Changing a nanobody against a Dabb family protein

The target is a Dabb family protein from Eubacteriales: MMITHVVFFKMKSEALGKTGNENAQELAEKFQKISEKIPGVISTETGHNYNREERFYDMCLNQKFESKEALEKYLVHPLHLKVREFVFQVIDHRIVVDYEFH

The starting nanobody, numbered sequentially along its chain, is: QVQLVESGGGLVQAGGSLTLSCVASGRTYSIKIMGWFRQAPGKEREFVAAIIRNSGATNYADSVKGRFTISRDDAKNTVYLQMNSLKPEETAVYYCAAIAGRRGGLEDNDEFYWGQGTQVTVSS

The two are predicted to dock like this:
């Protein structure tokens, strides 16, 4: 069973001397880069919300994995852990959905 | 919210072995990932090994694969790093790390927690 991993991020308005939009762009680029290097990642899509109301989330990460085991290996991969340190500095909060598919 | 205490560091001859331990306390139920990093003088902290608490899935730095083993004892909230065939270049302060979630609503906003480190010295 393949896995879809979906994350919605609400960015801090400013962090690390950059705006939330700048950090969201950098975060999306970081996810794309590590996905090319980590085995078991089928696809990685990022999207920035064109609706900019305060109550809306700022960006979406949608990733597909070959299996639950592939997702777990990704979560502890050193490249992903480094991106997660950046996440902690630049986001306000996130929500996650993981589900199986064929 | 999570405290980490390392032990087991010390002086060892090249080719020798050591076992490091890290005991977690506090809000340990929120821990998702535990692992080990190391930092040699004048260098950046580097990843060594990590383990997912629920599944036991592991990952290792390429430089230590086959020689180091991370394991856990969930009943004691402890992770171990068995280090075999140690090399002088592995002299460093070894840090335990944990990624733990915050409780609050439906959001999952993890934090990194670090121990104070334990010195490992590998002599020729």
């Amino acid at each position: 069973m393949m896995i879809t991993h979906v994350v919605f991020f609400k960015m801090k308005s400013e962090a690390l001397g950059k705006t939330g939009n700048e950090n969201a762009q950098e975060l999306a680029e970081k996810f794309q880069k590590i996905s090319e290097k980590i085995p078991g990642v089928i696809s990685t899509e990022t999207g920035h919300n064109y609706n900019r109301e305060e109550r809306f989330y700022d960006m979406c990460l949608n990733q597909k994995f070959e299996s639950k085991e592939a997702l777990e290996k990704y979560l502890v991969h050193p490249l992903h852990l480094k991106v997660r340190e950046f996440v902690f500095q630049v986001i306000d909060h996130r929500i996650v959905v993981d589900y199986e598919f064929h | 919210q999570v405290q980490l205490v390392e032990s087991g560091g010390g002086l060892v001859q090249a080719g020798g072995s050591l076992t490091l331990s890290c005991v977690a306390s506090g809000r340990t139920y929120s821990i998702k990932i535990m692992g080990w990093f190391r930092q040699a003088p004048g260098k950046e902290r580097e990843f060594v090994a990590a383990i997912i608490r629920n599944s036991g899935a592991t990952n290792y730095a390429d430089s230590v694969k086959g020689r180091f083993t991370i394991s856990r004892d969930d009943a004691k909230n402890t992770v171990y790093l068995q280090m075999n065939s140690l090399k002088p270049e592995e002299t460093a302060v070894y840090y335990c790390a944990a990624i733990a979630g915050r409780r609050g609503g439906l959001e999952d906003n993890d934090e990194f927690y670090w121990g104070q480190g334990t010195q490992v010295t590998v002599s020729s």

Every structure here is predicted, and every verdict on binding is computed from those structures rather than measured.

What happens when the binder takes A50I and I52H in CDR2 together with D110M in CDR3? The variant comes out behind in the prediction. In the parent sequence, Ala50 and Ile52 rest against target Val76, while Asp110 forms salt bridges with target Arg84 and Arg94. Methionine cannot keep those bridges, but the variant has no reliable modelled placement, and no single change can be blamed.

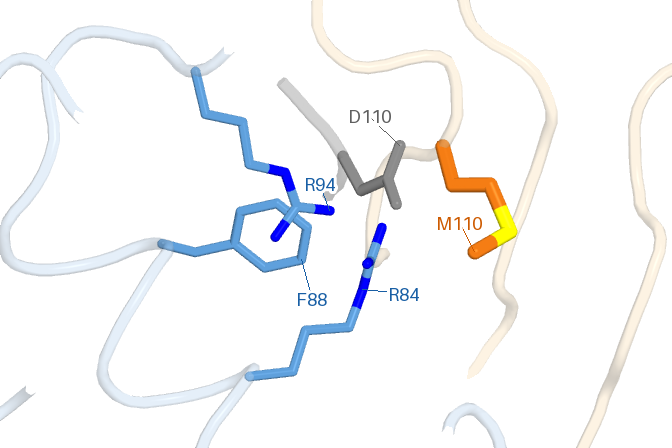
D110M beside target Arg84, Phe88 and Arg94, with the old side chain gray, the new one orange and target residues blue. Dashes in these pictures mark polar contacts in a single prediction; the discussion ignores those that don't recur across predictions.

How does the binder fare with A57R and T58V in CDR2, plus D110K? It falls behind in the prediction. Binder Ala57 and Thr58 only graze the target beforehand, and the new contacts are uncertain. Lysine at 110 would bring a positive charge to two target arginines, so repulsion is plausible, though the CDR2 changes may contribute.

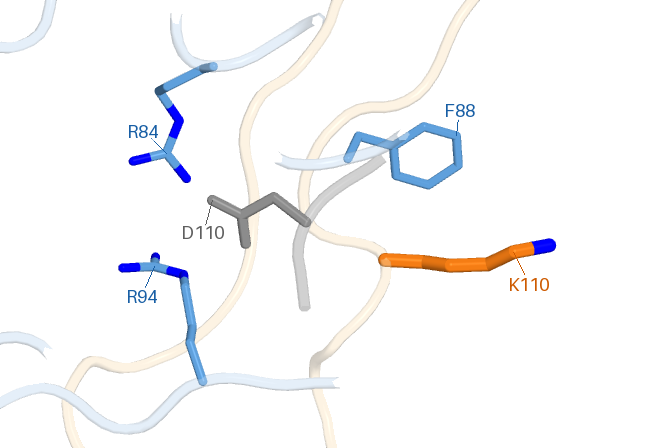
D110K with target Arg84, Phe88 and Arg94.

What does N109F do alone in CDR3? This change leaves the variant behind in the prediction. Binder Asn109 lightly touches target Asp92, and with phenylalanine there the complex cannot be modelled with confidence. A large nonpolar ring may be a poor neighbor for that acidic spot.

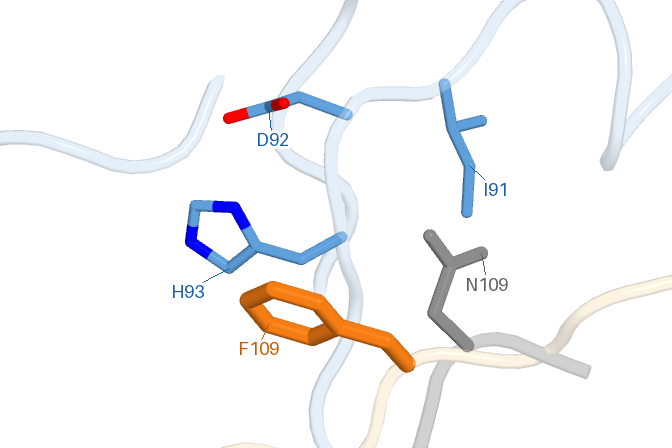
N109F with target Ile91, Asp92 and His93.

What follows from K32E, a charge reversal in CDR1? The variant comes out far ahead in the prediction. Binder Lys32 has no consistent partner, whereas Glu32 forms salt bridges with target Arg84 and Arg94, probably turning repulsion into attraction. CDR2 also gains contacts: Ile52 with target Leu75, Ala57 with target Glu72, and a hydrogen bond from Asn59 to the backbone of target Lys73. K32E joins the parent sequence.

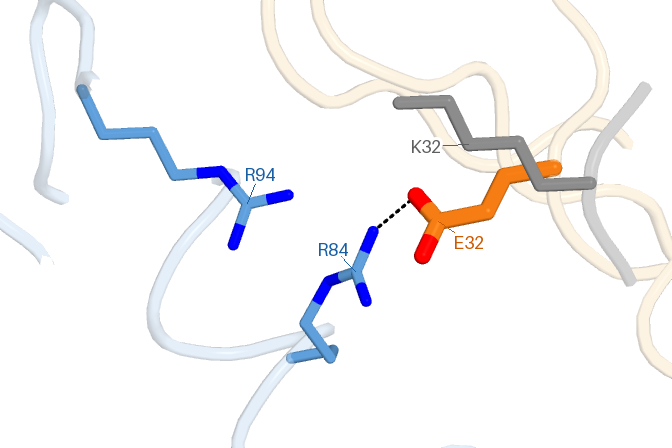
K32E with target Arg84 and Arg94.

Where do S55G in CDR2 and N109G and F112T in CDR3 leave the binder? Far behind the parent sequence in the prediction. Binder Ser55 ordinarily hydrogen-bonds to target Glu72, Asn109 brushes target Asp92 and His93, and Phe112 lies against target Arg84, Glu85 and Phe88. The variant has no dependable pose. Losing a hydroxyl and a ring could each matter, as could the flexibility of two new glycines.

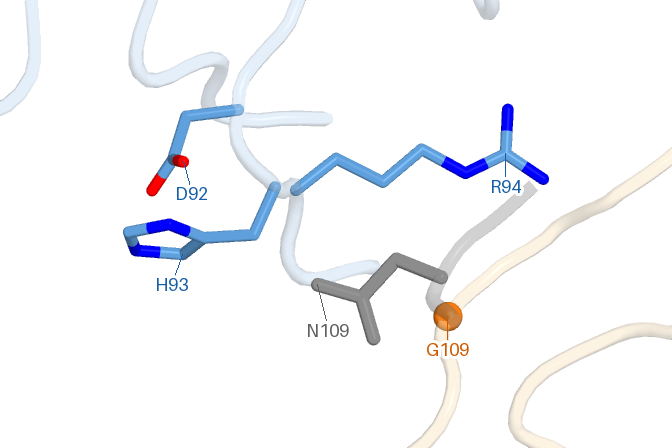
N109G with target Asp92, His93 and Arg94.

How do I51L in CDR2 and R102Q and L106Q in CDR3 compare? Together they come out behind in the prediction. Binder position 51 skims target Val76 either way, and positions 102 and 106 have no regular partner before or after. Binder Asn109 even gains a hydrogen bond to the backbone of target Asp92, so the contacts do not explain the result.

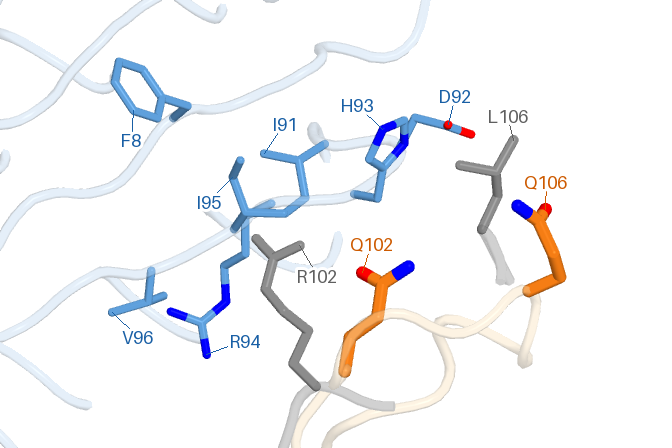
R102Q and L106Q with target Phe8 and the stretch from Ile91 to Val96.

What if F112H exchanges one ring for another in CDR3? The prediction puts this variant far behind. Binder Phe112 covers Arg84, Glu85 and Phe88 on a target helix, while the histidine variant cannot be placed reliably. Since this change stands alone, it suggests that the patch needs a larger, less polar ring than histidine offers.

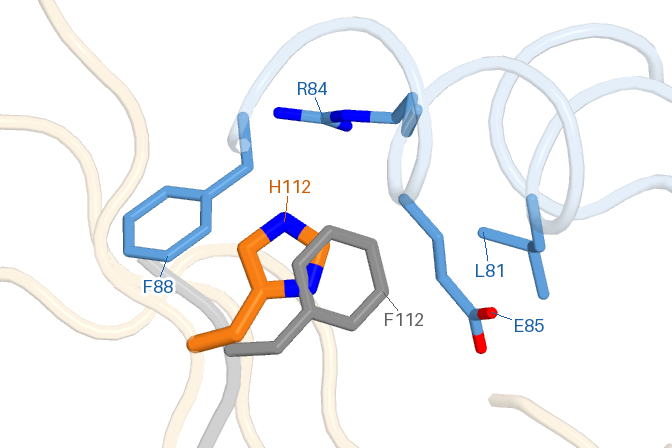
F112H with target Leu81, Arg84, Glu85 and Phe88.

What comes of pairing I52L in CDR2 with L106P in CDR3? The pair comes out far ahead in the prediction, and both enter the parent sequence. Binder Leu52 meets target Glu72, Leu75 and Val76, just as isoleucine does. Pro106 makes a glancing contact with target Arg94 and Ile95 that Leu106 lacks. Leucine may fit the helix better, or proline may steady the loop, but their effects cannot be separated.

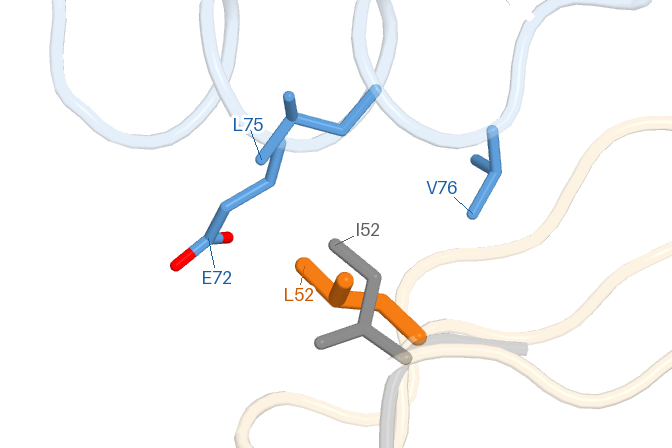
I52L with target Glu72, Leu75 and Val76.

How does the binder respond to I33V in CDR1 with R102D in CDR3? It ends up behind in the prediction. Binder Val33 keeps isoleucine's contact with target Val76, and neither residue at 102 engages the target consistently. The contacts offer no clear cause.

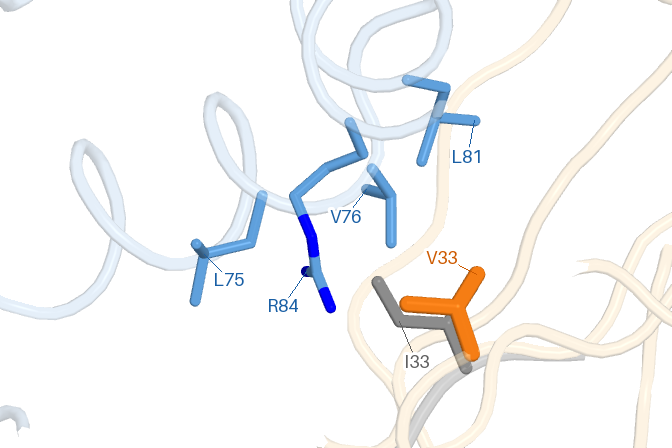
I33V with target Leu75, Val76, Leu81 and Arg84.

What is the effect of G101S, D108V and E111T, all in CDR3? This variant comes out ahead in the prediction and becomes the parent sequence. Binder Asp108, bonded to target Arg94 in the starting design, by now only grazes it. Val108 lies against Arg94 and restores the hydrogen bond between their backbones, while binder Asn109 bonds to the backbone of target Asp92. Binder position 101 still has no steady partner, and 111 still skims target Phe88. Valine's preference for extended backbones may aid pairing with the target strand, although no change is tested alone.

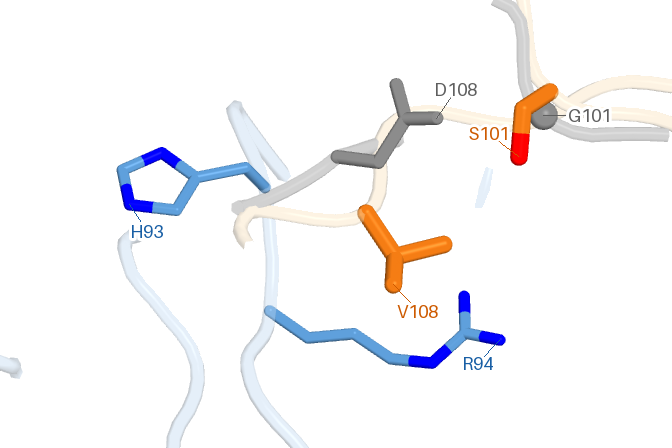
D108V and G101S with target His93 and Arg94.

What about N59T in CDR2 with E107Y in CDR3? In the prediction, the variant lands far behind. Binder Thr59 still touches target Val76 and Pro78, but loses asparagine's contact with His77 and its hydrogen bond to the Lys73 backbone, perhaps for lack of reach. Binder Tyr107 meets target His93 as glutamate does. Binder Ala50 also leaves target Val76 and Asn109 loses its hydrogen bond, which a new contact from Thr111 to target Phe88 apparently cannot offset.

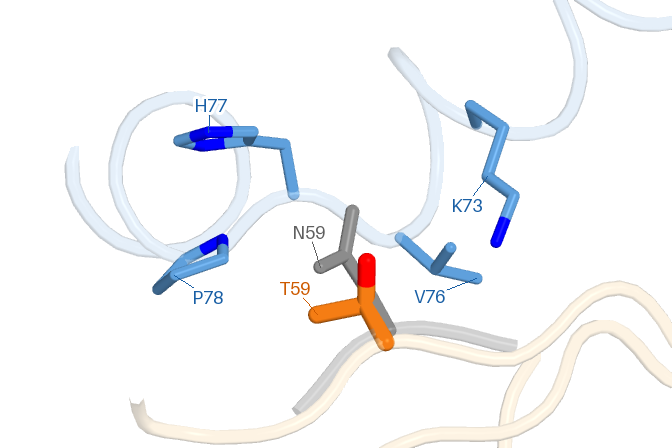
N59T with target Lys73, Val76, His77 and Pro78.

How does A50S in CDR2 do alongside E107F? The combination comes out far behind in the prediction. Binder Ser50 trades packing against target Val76 for a hydrogen bond to its backbone, and Phe107 reaches target Ile95 as well as His93. Elsewhere, binder Ile33 and Thr111 gain packing, while Leu52, Ser55 and Ile99 lose it against target Leu75, Glu72 and Phe88, respectively. Those losses may dominate. Both aromatic changes at 107 come with a second change, so their role stays uncertain.

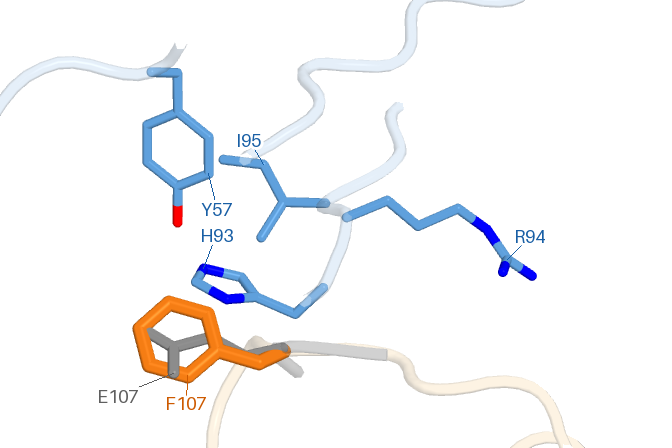
E107F with target Tyr57, His93, Arg94 and Ile95.

What happens with I99L and N109E in CDR3? They put the variant far behind in the prediction. Binder Ile99 touches target Arg84 and Phe88, but Leu99 keeps only Arg84, and binder Asp110 also loses Phe88. Glu109 gives up asparagine's hydrogen bond and brings a negative charge near target Asp92. Either looser packing or charge repulsion could be responsible.

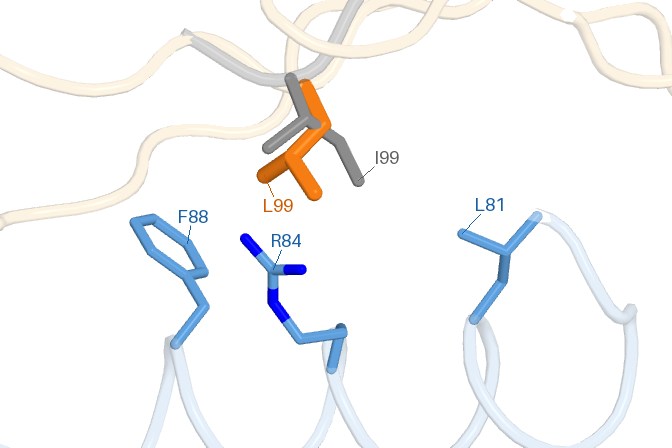
I99L with target Leu81, Arg84 and Phe88.

Where does a variant with the adjacent CDR3 changes D110E and T111Y stand? It comes out far behind in the prediction. Binder Glu110 keeps the salt bridges to target Arg84 and Arg94 but loses aspartate's packing against Phe88, which Tyr111, like threonine, only brushes. The bond from binder Asn109 to target Asp92 also disappears. The bulkier pair may distort the loop even with its charge preserved.

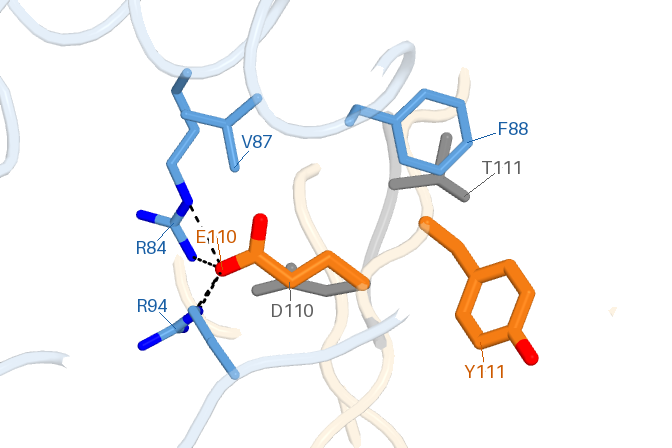
D110E and T111Y with target Arg84, Val87, Phe88 and Arg94.

What do T58S and N59R in CDR2 yield with N109R in CDR3? The variant finishes behind in the prediction. Binder positions 58 and 59 keep their contacts, including hydrogen bonds to target Lys73. Arg109 keeps its bond to target Asp92, adds a salt bridge there and leans on target His93. Only the packing of binder Ser55 against target Glu72 is lost, so the contacts give little explanation.

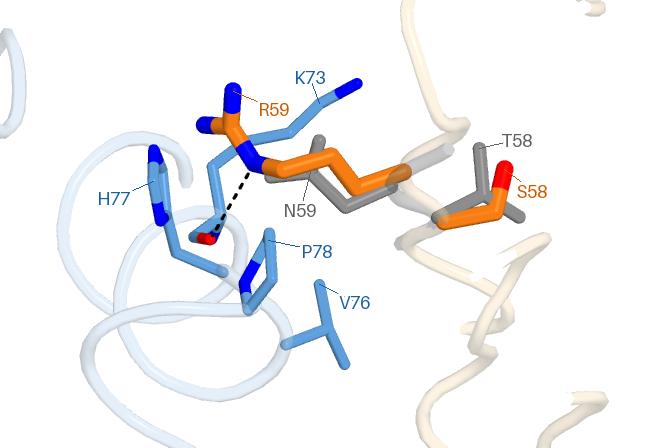
N59R and T58S with target Lys73, Val76, His77 and Pro78.

How does T111M fare by itself in CDR3? The prediction places it behind the parent sequence. Threonine and methionine both make only faint contact with target Phe88, but binder Ile99 and Asp110 now lose their packing against that ring. The longer side chain may shift its neighbors.

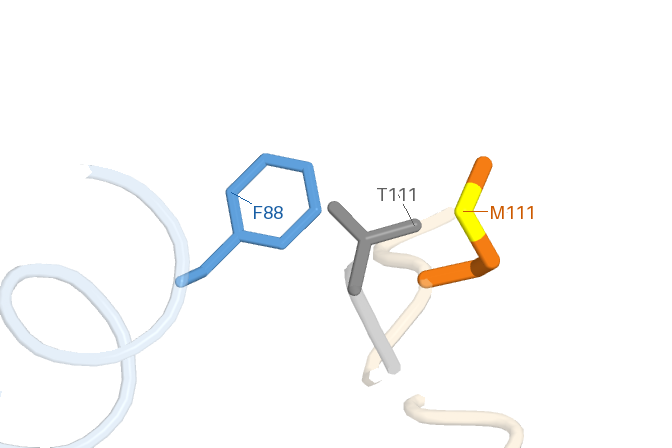
T111M with target Phe88.

What results from P106F and D110S in CDR3? The variant comes out behind in the prediction. Binder Ser110 loses both arginine salt bridges and only grazes target Phe88, while Phe106 loses proline's light touch on the target strand. Binder Glu107 and Val108 also let go of target His93 and Arg94. Removing a charge and a rigid residue together probably loosens the loop.

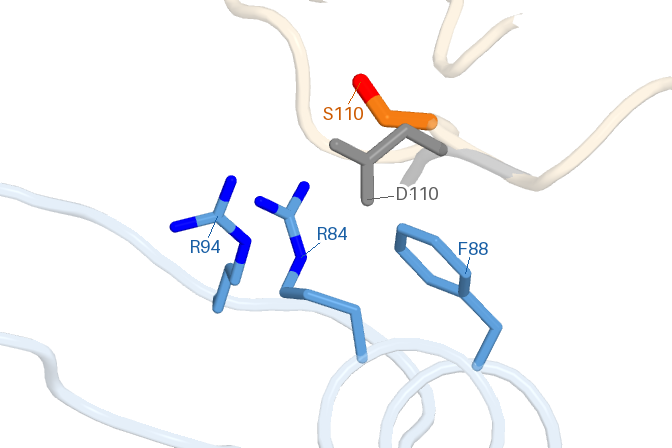
D110S with target Arg84, Phe88 and Arg94.

The best design carries K32E, I52L, G101S, L106P, D108V and E111T, has a confidently modelled interface, and comes out far ahead of the start in the prediction: QVQLVESGGGLVQAGGSLTLSCVASGRTYSIEIMGWFRQAPGKEREFVAAILRNSGATNYADSVKGRFTISRDDAKNTVYLQMNSLKPEETAVYYCAAIASRRGGPEVNDTFYWGQGTQVTVSS

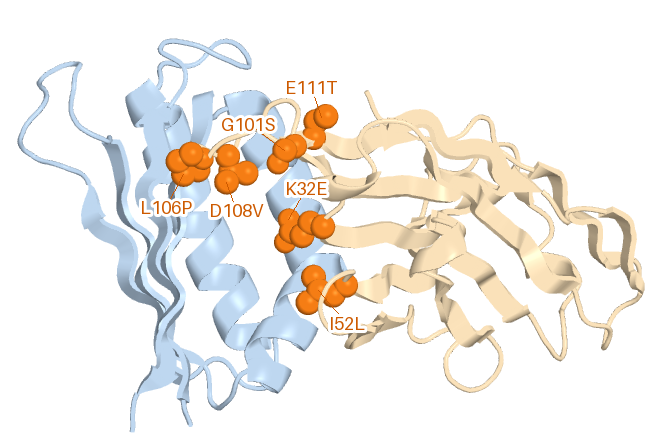
The whole final complex, with the target pale blue, the binder pale orange and side chains that differ from the start as orange spheres.

The predictions favor acidic binder residues facing target Arg84 and Arg94. Glu32, which pairs with Arg84 in the final model, is the one gain traced to a single change. Asp110 bridges both arginines, and every variant replacing it falls behind, though always with other changes. Nearby, the models favor hydrophobic Ile99 and Phe112 against target Phe88.

Around target Val76, they favor nonpolar binder Ile33, Ala50 and Leu52, with framework Phe47 against target Pro78 and Leu81. Polar Ser55, Thr58 and Asn59 supply hydrogen bonds to target Glu72 and Lys73. Along the target strand, the preferred CDR3 has Pro106 and Glu107, with Val108 and Asn109 bonding to the target backbone.

On the binder, the predictions argue against lysine at 32, histidine at 112, phenylalanine at 109 and methionine at 111, and less certainly against aromatic rings at 107 or 111. They tend to favor keeping the salt bridges, the backbone hydrogen bonds and the cover over target Phe88 intact together, over adding bulk or extra contacts.